The target was the type II RES/Xre toxin-antitoxin system antitoxin from Halopseudomonas.

Target sequence: MTQRYIPTPPDSDIQRSGIISTAILTELGLGTSAQELHQAVESGLTWSTFQRLMNIVSHNKKQLSAILHIPPATLDRRAKGGRFSTEESDRIVRYAKVLIAAESLFEGDRAAAILWLETPAKALGGKRPSDLISTSVGTSAVLDFIGRIEHGIIT

Starting binder: SKEELLEIINVLAAMNERKRGKKMFKQFFKSNMTYSELEEAIEKTGFFTEEELEKIKKKIKELQ

A model of the two together, with the target as the first chain:
Amino acid sequence: MTQRYIPTPPDSDIQRSGIISTAILTELGLGTSAQELHQAVESGLTWSTFQRLMNIVSHNKKQLSAILHIPPATLDRRAKGGRFSTEESDRIVRYAKVLIAAESLFEGDRAAAILWLETPAKALGGKRPSDLISTSVGTSAVLDFIGRIEHGIIT
Amino acid sequence: SKEELLEIINVLAAMNERKRGKKMFKQFFKSNMTYSELEEAIEKTGFFTEEELEKIKKKIKELQ
């Protein structure tokens, strides 16, 4: 299924997020619109979504527990049933958005994007990009930072 | 800022090394390099096309 891109100003119907930019959400089994994501977060994401995330980033439960700040005991309970809380689900979606942007920055090289997300950057006060997803403000700062890097490479 | 320029340069170096079969990110250029050392290093490492070198040098000059 072809994802809709943000069109460029000329006669293009193309978007500008490629299939790469939305593939991670589809791989997680999530909708790609803001409304769909809001509904999914409000309802609570499932263990299936978390399992898909582990596979996408090749991270085990311990690694994602640390990144998402979801205690291992909580993850064990989610594996047995129930849904993630709204707050936990929001963190998972924030991480996915940052991962999408990082993968786009590296032109689809997911492994490089994941390594970058875990590498402290002086431009972020020595924090890893993944450290900032703990808040919505931090998430916006990382997305803006990625955009500035992309702009700097192009220009 | 210098820190953002270093991030741009390191990401670009990683992308160009990926084309050579190296799928990794690391910091090839460090914040403790002077601008002169940085300019020399970007030329010597061979990570960049001539066009990329010109853009990086222009950005370095703009920060000085």

All structures and binding effects described here were computed, and confirming them would take experiments.

Round 1 paired the binder replacements E7D and M15A. Glu7 had hydrogen-bonded to the target's Trp116 and lain against its Phe145 and Ile149, while Met15 touched target Glu107. Predicted affinity fell sharply. The variant could not be placed reliably on the target, and neither replacement could be blamed separately.

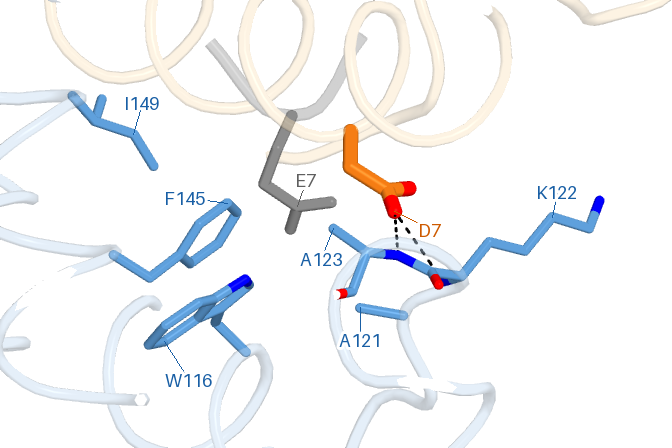
E7D, with the old side chain in gray, the new in orange, and target residues including Trp116, Phe145 and Ile149 in blue. The close-ups each come from a single predicted structure, whose polar contacts are dashed; only those that persist from model to model count as bonds in the text.

Round 2 tried E7A alone on the starting design, removing the carboxylate that met target Trp116. The variant ranked far worse. Its binding position was uncertain, but the lost hydrogen bond may have mattered in this background.

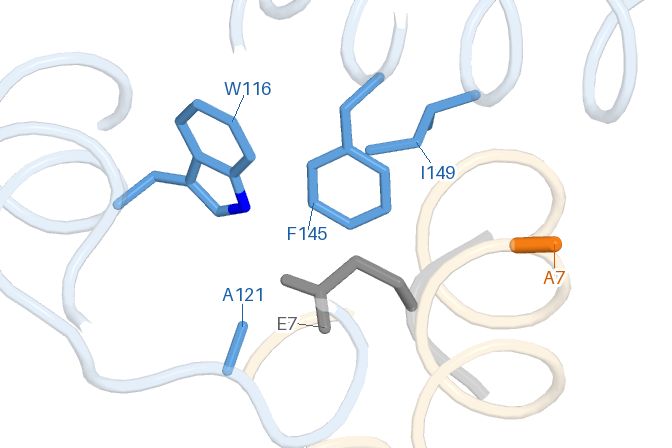
E7A overlaid on the earlier pose, near target Trp116, Phe145 and Ile149.

Round 3 combined E4D, E7A and M15R. Binder Glu4 had formed a salt bridge with target Arg148, Glu7 had bonded to target Trp116, and Met15 had touched target Glu107. The modelled interaction became much stronger, making this the baseline. Asp4 kept the salt bridge, and Ala7 still met target Phe145 and Ile149. Arg15 paired with the target's Glu107, hydrogen-bonded to its Leu105 backbone and lay along its Phe106 and Ile153. Arginine's long stem and charged tip plausibly outweighed the loss at position 7, although its contribution was not isolated here.

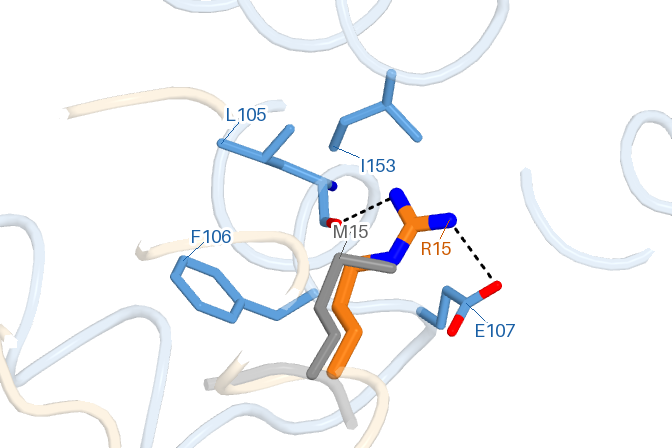
M15R beside target Leu105, Phe106, Glu107 and Ile153.

Round 4 introduced A7I, V11R and F25I. Binder Ala7 and Val11 had covered a hydrophobic patch around target Ile149, and Phe25 had reached from a loop to target Phe106, Ala112, Trp116 and Thr119. Predicted affinity dropped steeply. No dependable pose emerged, and burying a charge at position 11 was one possible cause.

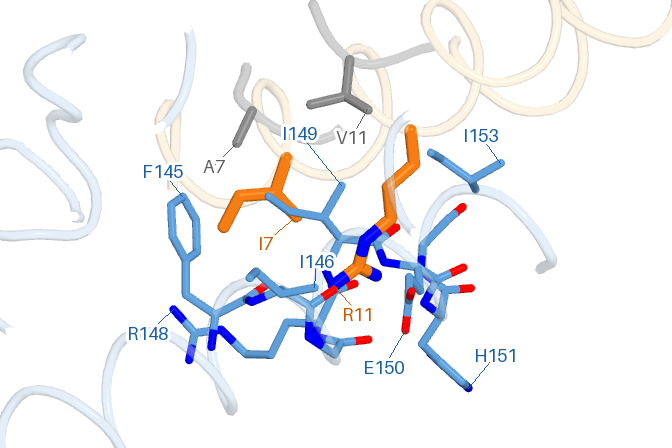
V11R and A7I overlaid on the earlier pose, near target Phe145, Ile149 and Ile153.

In round 5, R15A and K23D changed the binder arginine paired with target Glu107 and a loop lysine that grazed target Asp109. The design ranked far below the baseline, with no clear placement. Alanine could not supply arginine's polar bonds, and Asp23 may have repelled target Asp109.

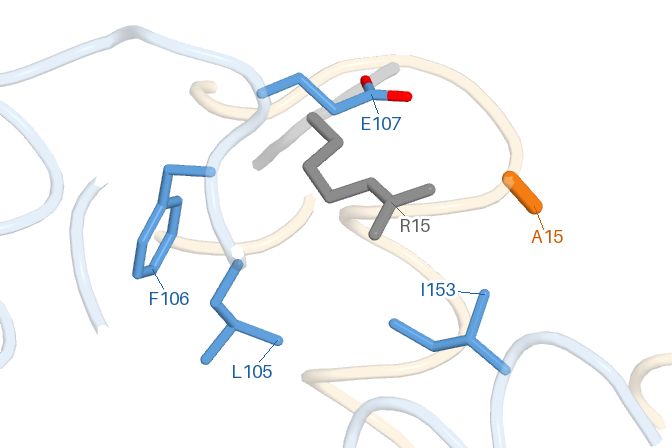
R15A overlaid on the earlier pose, near target Leu105 and Glu107.

Round 6 brought S31W, K55L and K59Y. Binder Ser31 had touched target Lys122, while the helix 3 lysines had hydrogen-bonded to the target backbone at Ile154 and Gly152. The modelled interaction weakened. Trp31 still met target Lys122, Leu55 leaned on target Ile153, and Tyr59 only brushed target Gly152. Losing the lysines' hydrogen bonds probably contributed.

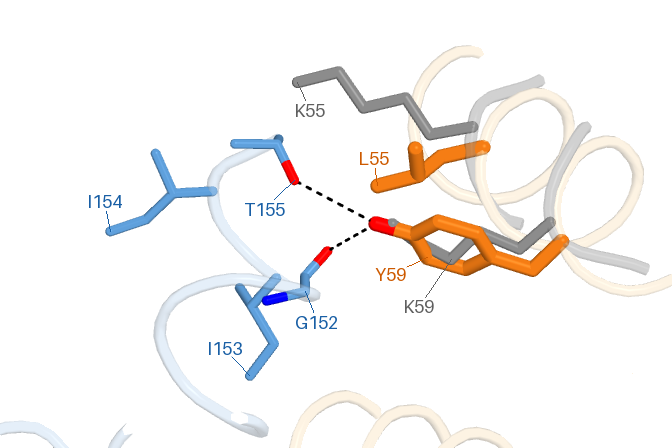
K55L and K59Y beside target Gly152 through Thr155.

Round 7 tested D4E, G21A and F25K. Binder Asp4 had paired with target Arg148, Gly21 had no lasting contact, and Phe25 had rested against target Phe106 and Trp116. Predicted affinity fell a long way, and the pose was unresolved. Lysine seemed a poor match for that aromatic surface, though the other replacements could also have hurt.

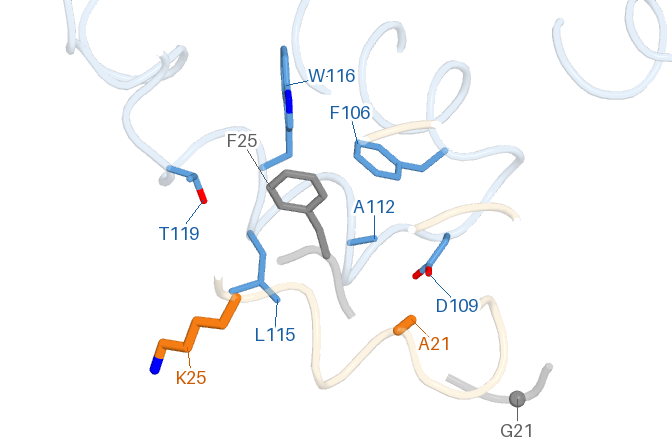
F25K and G21A overlaid on the earlier pose, near target Phe106, Asp109 and Trp116.

Round 8 made E3W and K23M, where binder Glu3 had touched target Lys122 and Ala123, and Lys23 had skimmed the surface around target Asp109. The ranking stayed about the same, so the baseline was kept. Trp3 met the same partners and Met23 made no consistent contact, suggesting that the extra bulk added little.

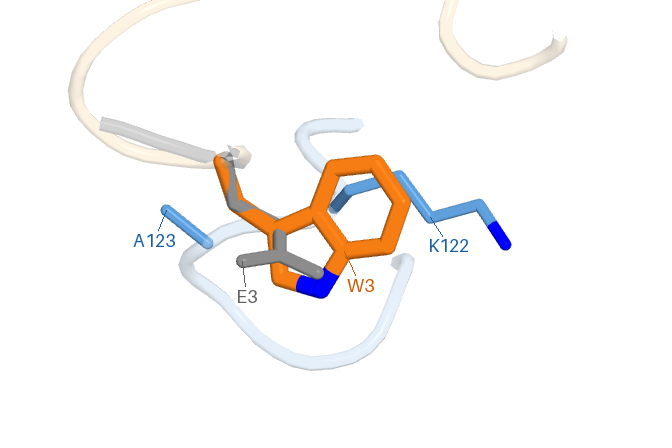
E3W beside target Lys122 and Ala123.

Round 9 used E3R alone, reversing the binder's charge next to target Lys122. The modelled interaction became far weaker, with no trustworthy pose. Since neutral tryptophan had been tolerated, repulsion from that lysine seemed likelier than a need for glutamate.

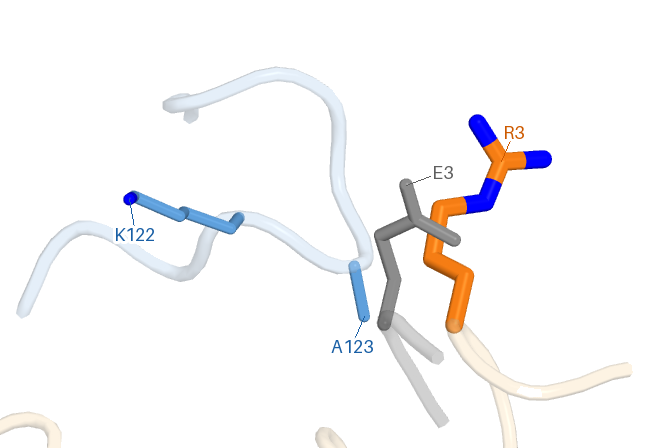
E3R beside target Lys122 and Ala123.

Round 10 combined I8K, R15P and K23D. Binder Ile8 had nestled against target Ile149, Gly152 and Ile153, with Arg15 at target Glu107 and Lys23 near target Asp109. This variant ranked much worse and could not be placed with confidence. A charge on hydrophobic surface and a proline within helix 1 were both plausible causes.

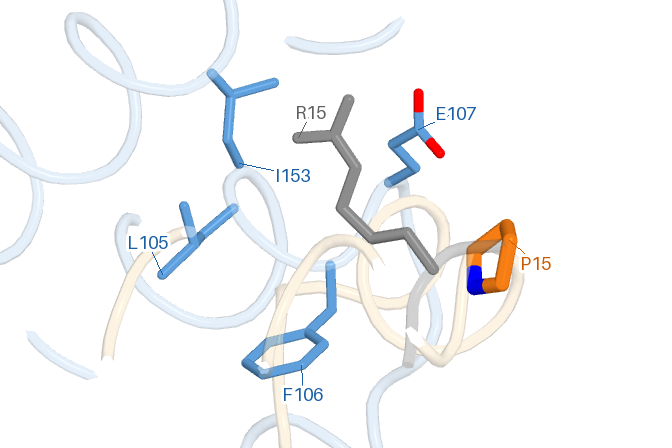
R15P overlaid on the earlier pose, near target Phe106 and Glu107.

Round 11 enlarged neighboring binder residues that had both touched target Ile149, through A7I and I8W. Predicted affinity fell heavily. The binder adopted a different pose, with Ile7 on target Leu105, Phe106 and Ile149, and Trp8 reaching target His151 and Ile154. The original fit probably lacked room for both larger side chains.

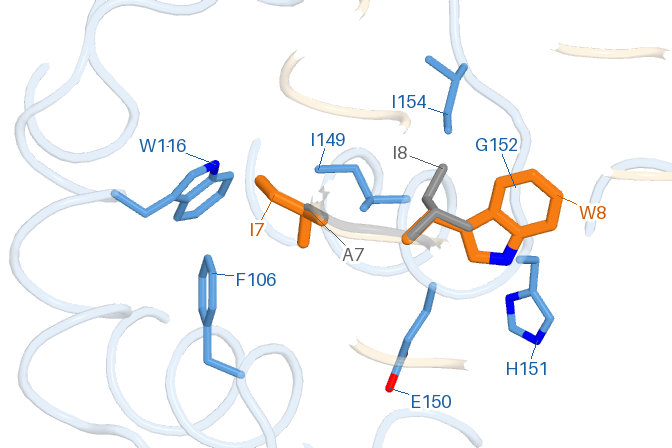
I8W and A7I near target Phe106, Ile149 and His151, with the old binder overlaid on the new pose.

In round 12, R15M and Q27K altered the binder residues contacting target Glu107 and Thr119, respectively. A much weaker modelled interaction followed, without a reliable pose. This echoed round 2, which also had Ala7 with Met15, and supported a role for arginine, though Q27K clouded the comparison.

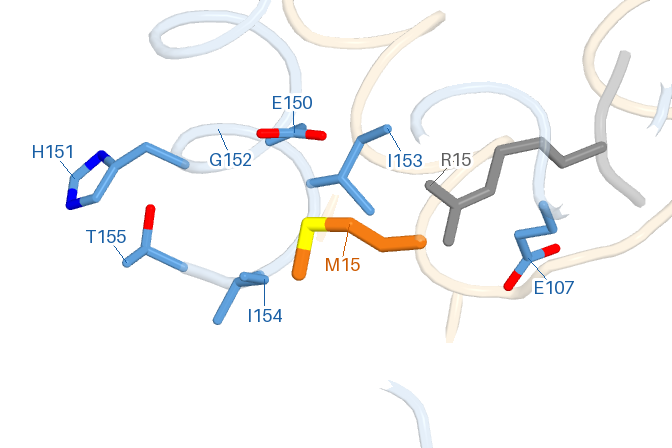
R15M overlaid on the earlier pose, near target Glu107 and Ile153.

Round 13 tried V11W and K59S. Binder Val11 had sat among target Leu105, Phe106, Ile149 and Ile153, and Lys59 had hydrogen-bonded to target Gly152 and Thr155. The design ranked far worse, and its placement was doubtful. Tryptophan may have overfilled valine's space, while serine was probably too short for lysine's bonds.

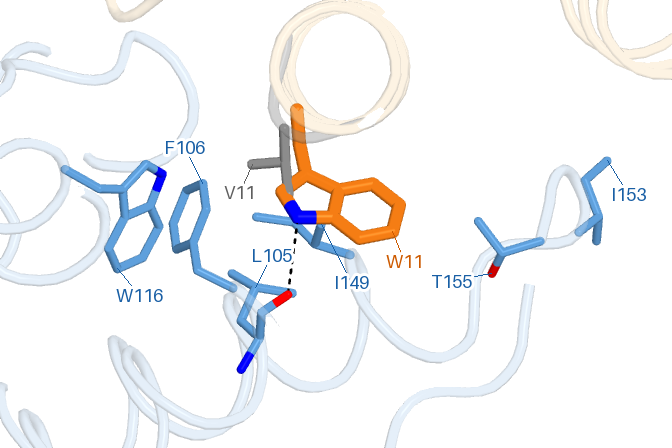
V11W among target Leu105, Phe106, Ile149 and Ile153.

Round 14 introduced D4L, L12Y and R15Y, changing the binder's partners for target Arg148, Ile153 and Glu107, respectively. Predicted affinity declined greatly. Each new residue still touched its partner, and Tyr15 hydrogen-bonded to target Glu107, but the salt bridges at positions 4 and 15 vanished, as did binder Lys55's backbone bond. Neutral contacts apparently could not make up for these losses.

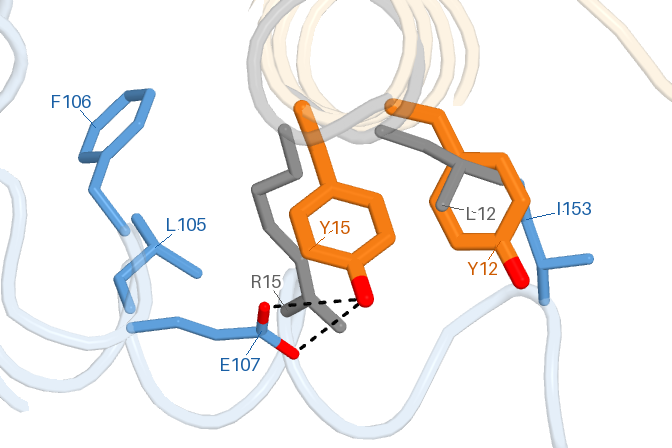
R15Y and L12Y beside target Glu107 and Ile153.

Round 15 paired Q27H with L38I. Binder Gln27 had touched target Thr119, whereas Leu38, in helix 2, had no regular contact with the target. The variant ranked better and became the baseline. His27 still met target Thr119, Ile38 remained off the interface, and some loop packing was lost, so the contacts did not explain the gain.

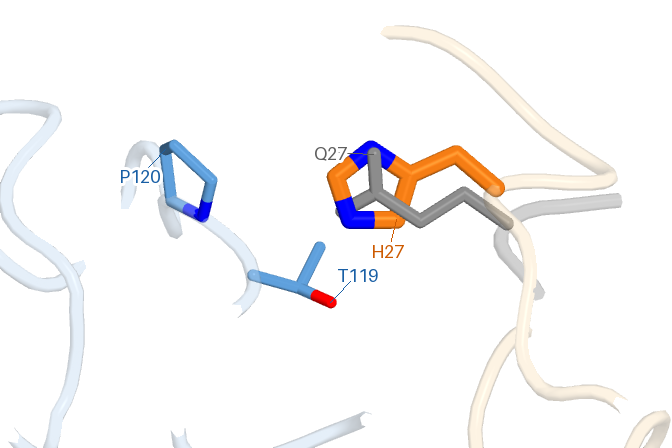
Q27H beside target Thr119 and Pro120.

Round 16 tested E3Y, L12M and K59Q. Binder Glu3 had met target Lys122 and Ala123, Leu12 had touched target Ile153, and Lys59 had bonded to target Gly152 and Thr155. Predicted affinity fell. Tyr3 and Met12 kept their partners, but Gln59 retained only the bond to the target's Gly152 backbone. That loss, or binder Phe25 parting from target Trp116, may have contributed.

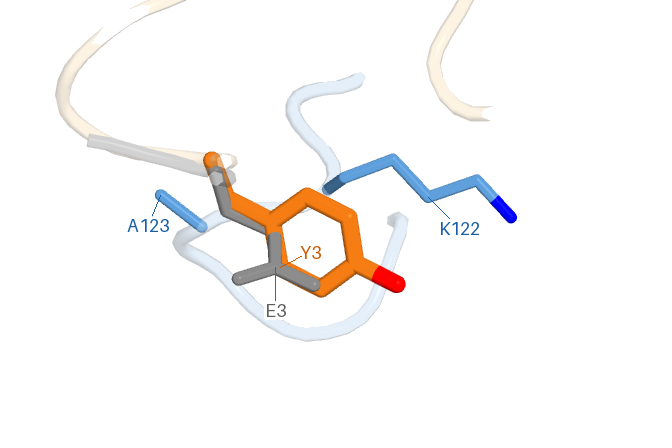
E3Y beside target Lys122 and Ala123.

In round 17, F25Y added a hydroxyl to the binder ring lying against target Phe106, Leu115, Trp116 and Thr119. The modelled interaction weakened drastically. Tyr25 held no stable contact with the target, suggesting that this largely nonpolar site could not accommodate the hydroxyl.

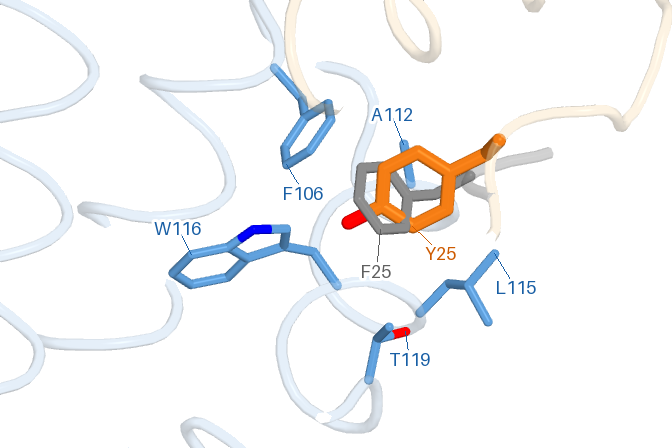
F25Y with target Phe106, Leu115, Trp116 and Thr119.

Round 18 applied R15E alone to the binder residue paired with target Glu107. It ranked far worse, leaving no credible pose. Exchanging a salt bridge for facing negative charges was the likely reason.

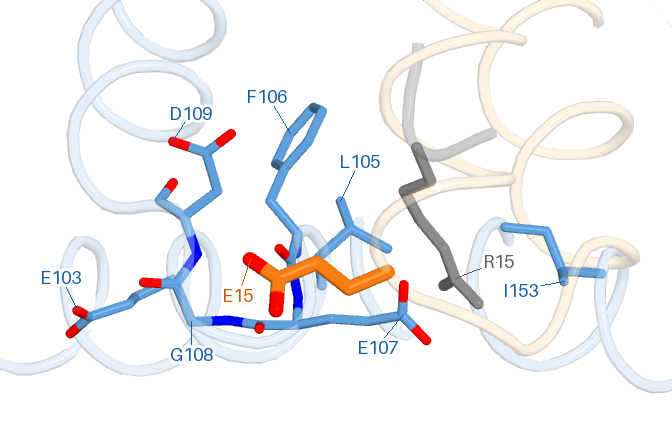
R15E overlaid on the earlier pose, near target Glu103, Glu107 and Asp109.

Round 19 made R18A, trimming a binder arginine that had formed a salt bridge with target Asp109. Predicted affinity rose, and the replacement was kept. Ala18 scarcely reached that aspartate, while binder Phe25 regained contact with target Ala112. Perhaps the salt bridge had been worth little and the smaller side chain let the loop settle.

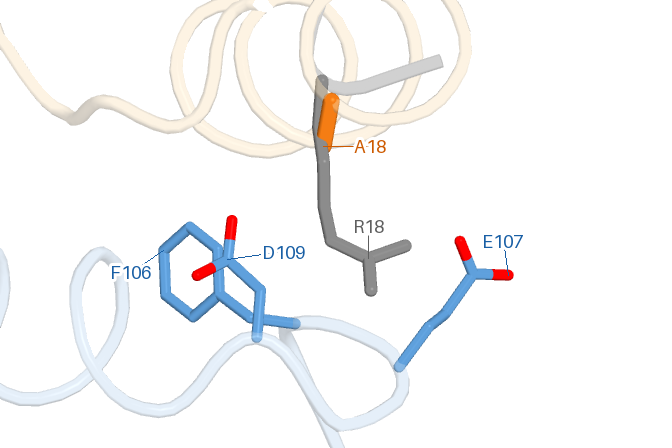
R18A near target Phe106, Glu107 and Asp109.

The round 19 design was the best overall and ranked far better than the start, carrying E4D, E7A, M15R, R18A, Q27H and L38I.

Final binder: SKEDLLAIINVLAARNEAKRGKKMFKHFFKSNMTYSEIEEAIEKTGFFTEEELEKIKKKIKELQ

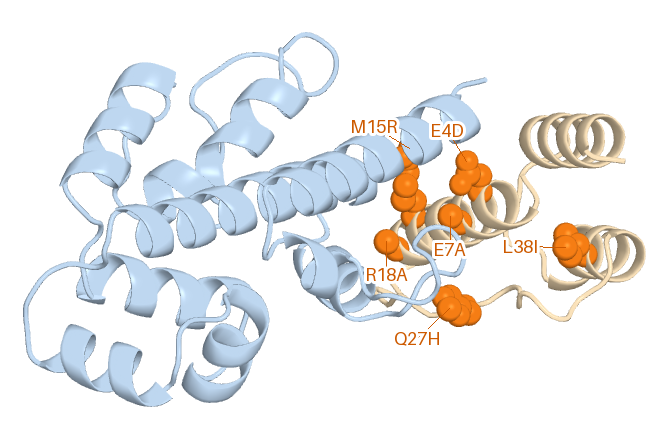
The final complex, with the target pale blue, the binder pale orange and side chains that differ from the start as orange spheres.

The predictions favored a compact nonpolar face on binder helix 1, with Ala7, Ile8, Val11 and Leu12 covering the patch around target Ile149 and Ile153. Ala7 succeeded only alongside Asp4 and Arg15, whose charges complemented target Arg148 and Glu107. In the binder's loop, the preference was for Phe25 against target Phe106 and Trp116, and for His27, tested only together with Ile38, beside target Thr119 and Pro120. Binder Lys55 and Lys59 supplied long hydrogen-bond donors for the target's C-terminal backbone, while alanine served better than a salt-bridging arginine at position 18.

The predictions argued against a positive charge at binder position 3, a negative one at 15 and even an added hydroxyl at 25. On the less direct evidence of combined replacements, they also disfavored extra bulk at 7, bulk or charge at 8 and 11, and giving up the lysines at 55 and 59.